# Fitting a nanobody to a bacterial globin

The target is a globin from *Thioalkalivibrio versutus*, and the binder is a nanobody.

Target sequence: MTPPNVESSYRRCCADASFLARFRLALRAADGQVSGIFDPLSARQQEVMLDASIRAALDFSSGDPQGASRVSEMIHVHGRQGRVPVPPALYPVWLESLIQAVRETDPHWSDALERRWRAQLMPAVDMFVELYLSA

Starting binder: QVQLVESGGGLVQPGGSLRLSCVDSRSSSDYKSSNWYRQAPGKERELVAALRDDGTAIYADSVKGRFTISRDNAKNTVYLQMRDLKPEDTAVYYCNLRIRGSDEDSPWGQGTQVTVSS

Structure prediction before any mutation:
């Protein structure tokens, strides 16, 4: 029996046309500061940006060389001195909202899969928070 | 093959009501989620309402309090009850169902047109 695989889960979620919309709506409902960041963007643009954020975090956590590059770009844009700063408190909200969307859309969801998602994304969340404060 | 048939659209005046139906030919009752989307001319398709198998529902901000999603498992039918309709609700409405244990989305149907006009 193969252990839960976050990459396979991500692909299954992306096959659900509602996945990114659910993520976006959950995130916006969870914290009012999200509205200020997102309101200039169309719903599609918000979803594209959120998808890119998932990809960046997964690539970083897997040690993919492109993951480090994408995290560096995210810090440049979203750090304290970036052009669209994202307060560090929003990254845990980002994680919880993503987990909610996965739970709602992955047909093979399980408690074990959810724990795997959290474990795999936490290094990226910690990095984003740490680098925001140091930039 | 899976076929979803949307119905119940029509022309209504502002403030009116419509109830959309989505019937699934698969006769399956094991849905992970049930969803309604809409697409207005020149705009991207957007999620309007979603209902999970645990009974929780999510709505787009623009329809909260006016639309209600529900499911009748005995009839294999998902509903979207729309009240207090506004011109900006004019769109083609599509349903989409996600079956537990399936790796594939349901295909999009033809949708049902809702037009809100005085």
């Amino acid at each position: 029996m193969t252990p839960p695989n976050v990459e396979s889960s991500y692909r299954r979620c992306c096959a659900d046309a509602s996945f990114l919309a659910r993520f976006r709506l959950a995130l916006r409902a969870a914290d009012g500061q999200v509205s200020g960041i997102f309101d200039p963007l169309s719903a599609r643009q918000q979803e594209v940006m959120l998808d890119a954020s998932i990809r960046a975090a997964l690539d970083f956590s897997s040690g993919d060389p492109q993951g480090a590059s994408r995290v560096s770009e995210m810090i440049h844009v979203h750090g304290r001195q970036g052009r669209v700063p994202v307060p560090p408190a929003l990254y845990p909200v980002w994680l919880e909202s993503l987990i909610q969307a996965v739970r709602e859309t992955d047909p093979h969801w399980s408690d074990a899969l959810e724990r795997r998602w959290r474990a795999q994304l936490m290094p990226a969340v910690d990095m984003f928070v740490e680098l925001y404060l140091s930039a | 093959q899976v076929q979803l048939v949307e119905s119940g659209g029509g022309l209504v005046q502002p403030g009116g009501s419509l109830r959309l139906s989505c019937v699934d030919s698969r006769s399956s009752s094991d849905y992970k989620s049930s969803n309604w989307y809409r697409q207005a001319p020149g705009k991207e398709r957007e999620l309007v309402a979603a209902l999970r198998d645990d009974g929780t529902a999510i709505y787009a901000d623009s329809v909260k309090g006016r639309f209600t999603i529900s499911r009748d498992n005995a009839k294999n039918t998902v509903y979207l009850q729309m009240r207090d309709l506004k011109p900006e609700d004019t769109a083609v409405y599509y349903c989409n169902l996600r079956i537990r244990g399936s790796d594939e989305d349901s295909p999009w149907g033809q949708g049902t047109q809702v037009t809100v006009s005085s």

The site is largely helical, taking in target Arg22, Leu25, Gln100, Arg103 and Glu104, with loops contributing Asp16, Ala17 and Asp106 through Trp109. Numbering runs sequentially along each chain, without an antibody scheme.

All structures and binding effects described here are computed rather than measured. Each round edits the baseline, the best design so far. Initially this is the starting binder, which has no reliably predicted position on the target.

## 1. Ile58 to Phe and Arg98 to Lys

With Ile58 to Phe in CDR2 and Arg98 to Lys in CDR3, computed affinity declines relative to the baseline. Neither design docks convincingly, so contacts cannot apportion the loss, and both edits are dropped.

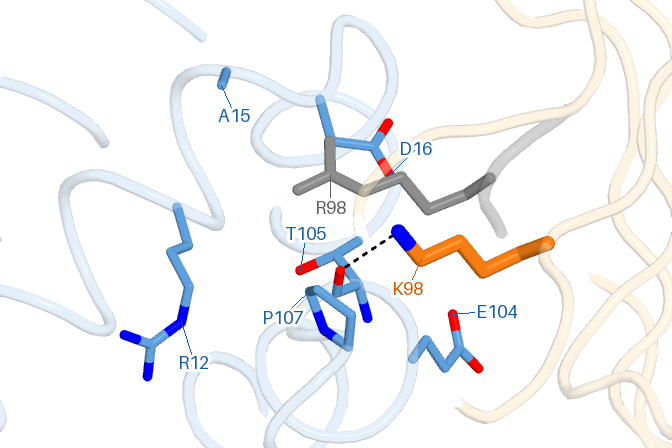
Arg98 to Lys, with the old side chain gray, the new one orange and target residues, including Asp16 and Glu104, blue. Throughout, dashed lines are the polar contacts of just the one model drawn; the text follows the consensus of the predictions, so the two can differ.

## 2. Ile58 to Phe

Consider Ile58 to Phe alone: predicted affinity is lowered. The aromatic ring is thus unfavorable even with Arg98 intact, though there is no dependable pose to show why. Ile58 stays.

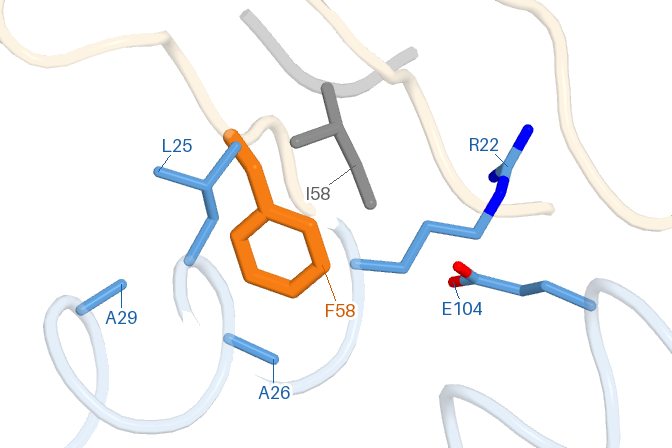
Ile58 to Phe, with target Arg22, Leu25 and Glu104.

## 3. Arg98 to Trp and Asp105 to Ile

In the variant carrying Arg98 to Trp and Asp105 to Ile, modelled binding is weaker than in the baseline. Two charged CDR3 residues become hydrophobic, but their effects are inseparable and the docking remains uncertain. Neither edit is kept.

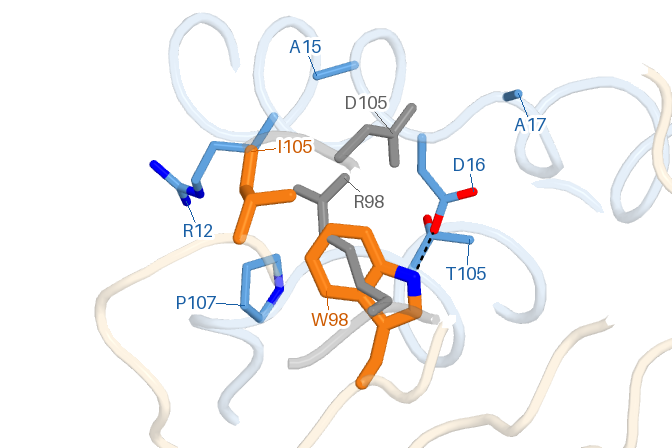
Arg98 to Trp and Asp105 to Ile, with target Arg12, Ala15 and Asp16.

## 4. Ala50 to Glu

Set against the baseline, Ala50 to Glu gives weaker predicted binding. A methyl group in CDR2 becomes a longer, charged side chain that may be harder to accommodate, although no reliable contacts confirm this. Ala50 remains.

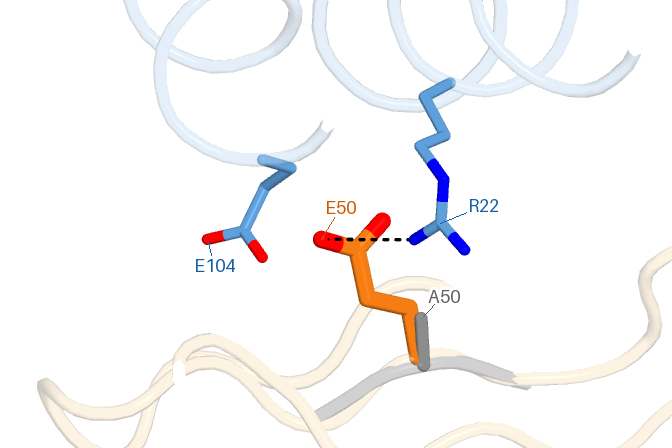
Ala50 to Glu, with target Arg22 and Glu104 and the old binder overlaid on the new pose.

## 5. Ser34 to Lys and Arg98 to Phe

Following Ser34 to Lys and Arg98 to Phe, the complex shows impaired binding in the prediction. CDR1 gains a positive charge and CDR3 loses one. The geometry is unresolved, neither edit can be singled out, and both are discarded.

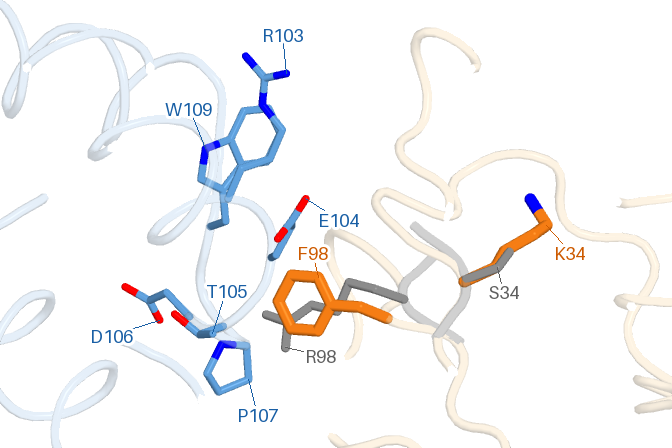
Ser34 to Lys and Arg98 to Phe, with target Glu104 and Pro107 and the old binder overlaid on the new pose.

## 6. Arg52 to Asp

Turning to Arg52 to Asp, the edit is predicted to hurt binding. It reverses a charge in CDR2, but without a settled pose no particular contact accounts for the loss. The baseline stands.

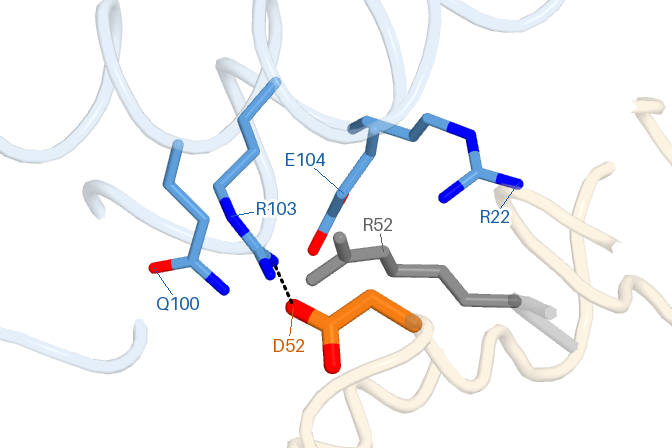
Arg52 to Asp, with target Gln100, Arg103 and Glu104.

## 7. Thr56 to Arg

With Thr56 to Arg, computed affinity improves over the baseline. The binder now takes a definable position on the globin, yet the new CDR2 arginine has no consistent target partner, so its contacts do not explain the gain. This variant becomes the baseline.

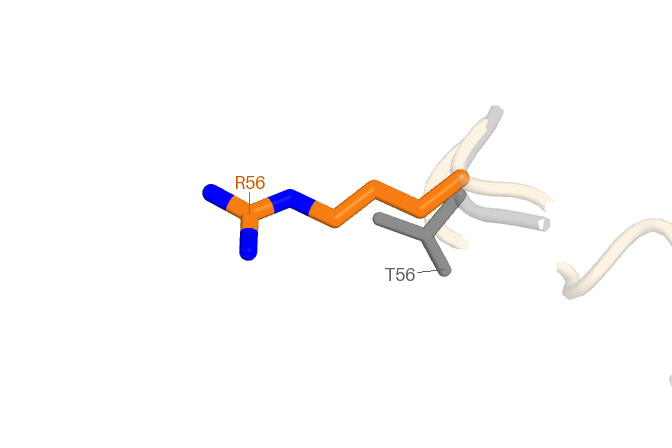
Thr56 to Arg, with the old binder overlaid on the new pose and no target residue near enough to draw.

## 8. Lys32 to Leu

Consider Lys32 to Leu in CDR1: expected affinity falls below the baseline's. The lysine rests against target Arg103 and Trp109 and hydrogen-bonds to the backbone of Asp106. Leucine only grazes the first two, and binder Ile58 also loses its packing against target Leu25.

Leucine is shorter and has no side-chain donor, which suggests that this position benefits from lysine's reach and polar tip. Lys32 is retained.

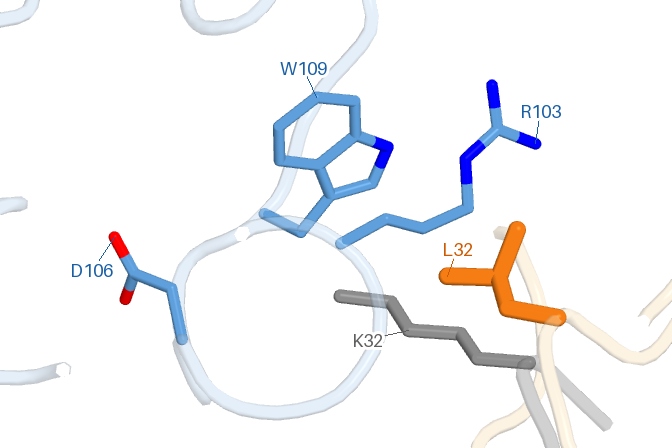
Lys32 to Leu, with target Arg103, Asp106 and Trp109.

## 9. Arg98 to Asn

In the Arg98 to Asn variant, modelled binding is far weaker than in the baseline. Arg98 forms a salt bridge with target Asp16 and a hydrogen bond to the backbone of target Glu104, despite the like charge of target Arg22 nearby. With asparagine, the binder can no longer be placed reliably.

A short, neutral amide probably cannot replace these links. Lysine, tryptophan and phenylalanine also appear here in poorer designs, but only this round isolates the position. Arg98 stays.

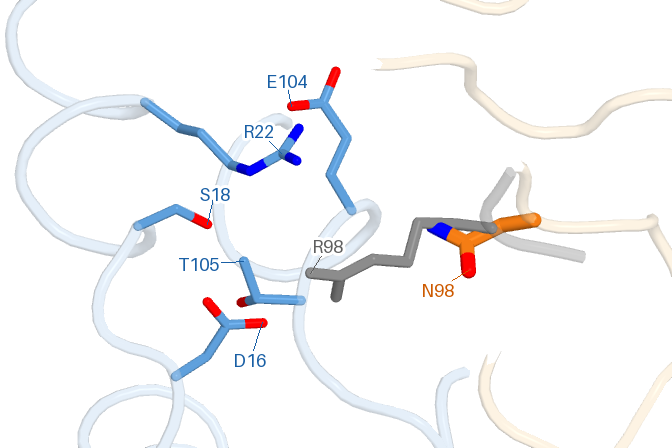
Arg98 to Asn overlaid on the earlier pose, with target Asp16, Arg22 and Glu104.

## 10. Ser33 to Asn

Against the baseline, Ser33 to Asn gives far weaker predicted binding. The CDR1 serine sits against target Glu104, whereas the variant has no well-defined pose. The larger amide may not fit so close to the helix, and Ser33 is kept.

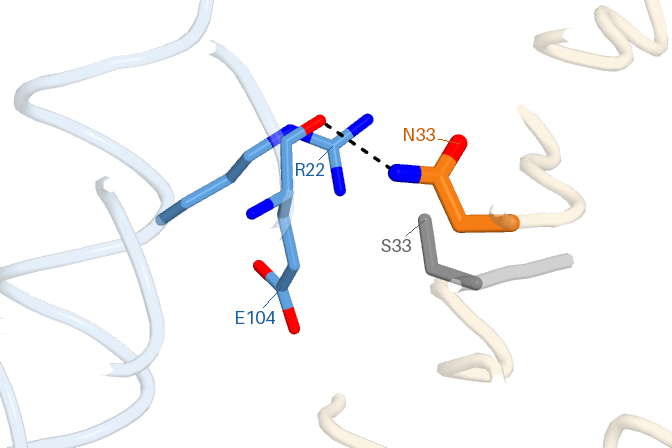
Ser33 to Asn, with target Arg22 and Glu104.

## 11. Asp54 to Lys

Following Asp54 to Lys in CDR2, computed binding is impaired. The aspartate only brushes target Gln100, and the lysine variant's placement is uncertain. So light a contact does not explain the loss, though an added positive charge may be unwelcome near the helix bearing target Arg103. Asp54 remains.

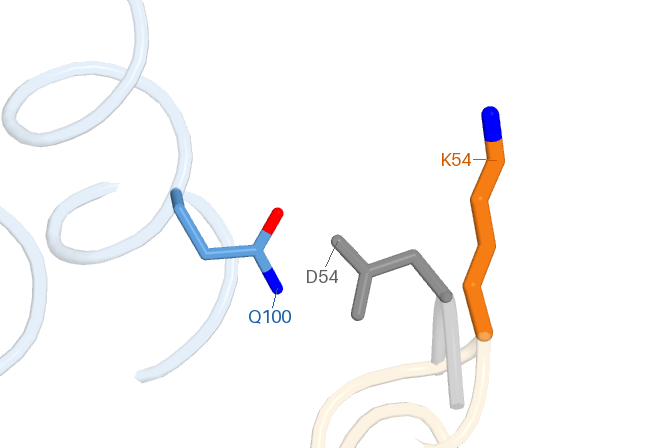
Asp54 to Lys overlaid on the earlier pose, with target Gln100.

## 12. Arg52 to Ser

Turning to Arg52 to Ser, the edit is predicted to help binding. Arginine lies against target Gln100 and Glu104, while serine keeps only the Glu104 contact. Elsewhere, binder Lys32 gains packing against target Thr105, binder Ser33 a hydrogen bond to target Asp16, and binder Arg56 a salt bridge with target Glu104.

Removing bulk plausibly lets CDR1 and CDR2 settle onto the surface. Aspartate is also short but fares poorly in the starting binder, so neutrality beside target Glu104 may matter too. Ser52 joins Arg56 in the baseline.

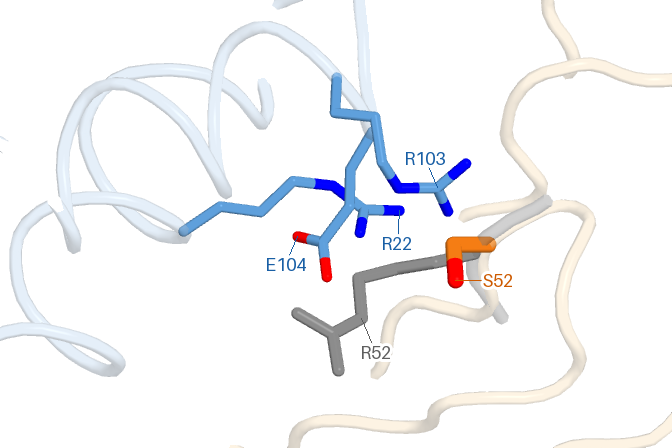
Arg52 to Ser, with target Arg22, Arg103 and Glu104 and the old binder overlaid on the new pose.

## 13. Asp54 to Ala and Gly101 to Gln

With Asp54 to Ala and Gly101 to Gln, computed affinity is about on par with the baseline. Asp54 now has a salt bridge to target Arg103, whereas alanine makes no lasting contact. In CDR3, Gln101 preserves glycine's backbone-to-backbone hydrogen bond with target Pro107 and adds packing and a hydrogen bond with target His108. Binder Trp108, however, stops packing against target Ala17.

Gains and losses may cancel, but neither edit is tested alone. Neither is carried forward.

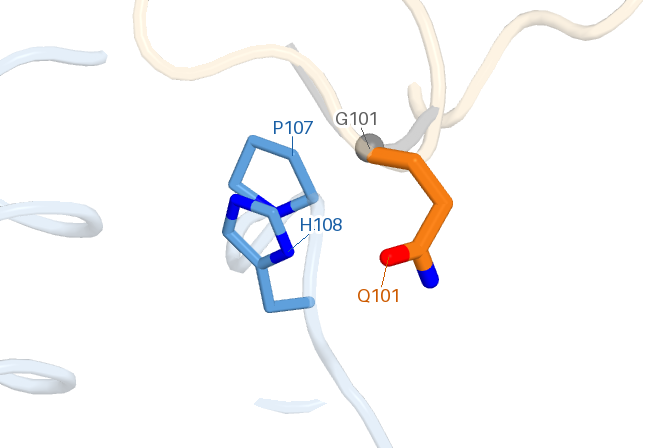
Gly101 to Gln, with target Pro107 and His108.

## 14. Ala50 to Thr

Consider Ala50 to Thr: predicted affinity drops far below the baseline's. Alanine just reaches target Arg22, and with threonine the docking becomes unreliable. Since glutamate is also unfavorable here, the position probably has little room for a larger or more polar group. Ala50 stays.

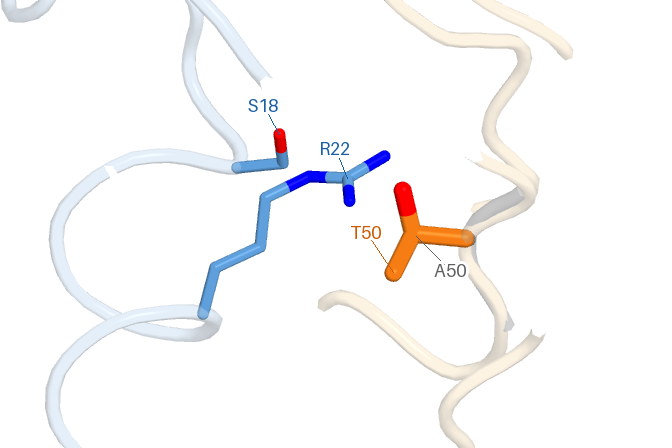
Ala50 to Thr overlaid on the earlier pose, with target Ser18 and Arg22.

## 15. Ile58 to Leu and Asp105 to Pro

In the variant carrying Ile58 to Leu and Asp105 to Pro, modelled binding is stronger than in the baseline. Isoleucine contacts target Arg22 and Leu25, while leucine packs against Arg22 alone. Proline, like the aspartate it replaces, only skims target Ala15.

These contacts do not explain the gain. Leucine's shape may fit better than isoleucine's or phenylalanine's, or proline may stiffen CDR3, but neither edit can be credited separately. Both are kept.

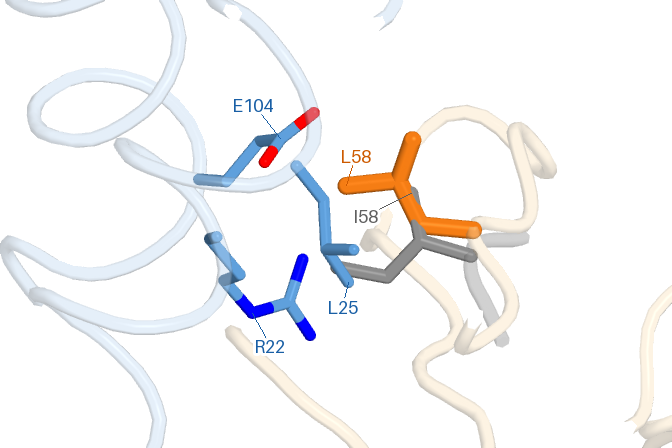
Ile58 to Leu, with target Arg22, Leu25 and Glu104.

## What the globin wants from a binder

The best design combines Arg52 to Ser, Thr56 to Arg, Ile58 to Leu and Asp105 to Pro. Its predicted binding is far better than the starting binder's, and its interface is modelled with moderate confidence.

Final binder: QVQLVESGGGLVQPGGSLRLSCVDSRSSSDYKSSNWYRQAPGKERELVAALSDDGRALYADSVKGRFTISRDNAKNTVYLQMRDLKPEDTAVYYCNLRIRGSDEPSPWGQGTQVTVSS

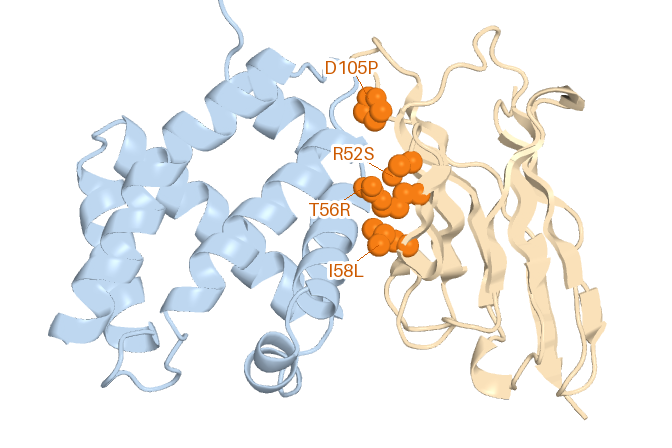
The final complex, with the target pale blue, the binder pale orange and the changed side chains as orange spheres.

The predictions favor a largely polar binding face. Target Arg22 makes hydrogen bonds with binder Asn35, Ser52 and the Leu51 backbone, with Leu58 packed alongside. Binder Lys32 bonds to the backbone of target Arg103 and lies along Glu104 through Pro107. Binder Ser33 and Arg56 hydrogen-bond to target Asp16 and Gln100, respectively.

In CDR3, Arg98 now bonds to the backbone of target Arg12 and rests against Pro107, so its exact partners deserve caution. Binder Gly101 and Asp103 hydrogen-bond to target Pro107 and His108, respectively. Framework Tyr37, Leu47 and Trp108 cover target Ala17, Ser18 and Ala21, while binder Glu44 and Asp61 form salt bridges with target Arg44 and Arg28.

Among the side chains tried, the predictions prefer long, basic ones at binder positions 32, 56 and 98, small neutral ones at 33, 50 and 52, and leucine at 58 together with proline at 105. They disfavor added bulk at 33 or 50, aspartate at 52, lysine at 54, phenylalanine at 58, and shorter, uncharged replacements at 32 or 98.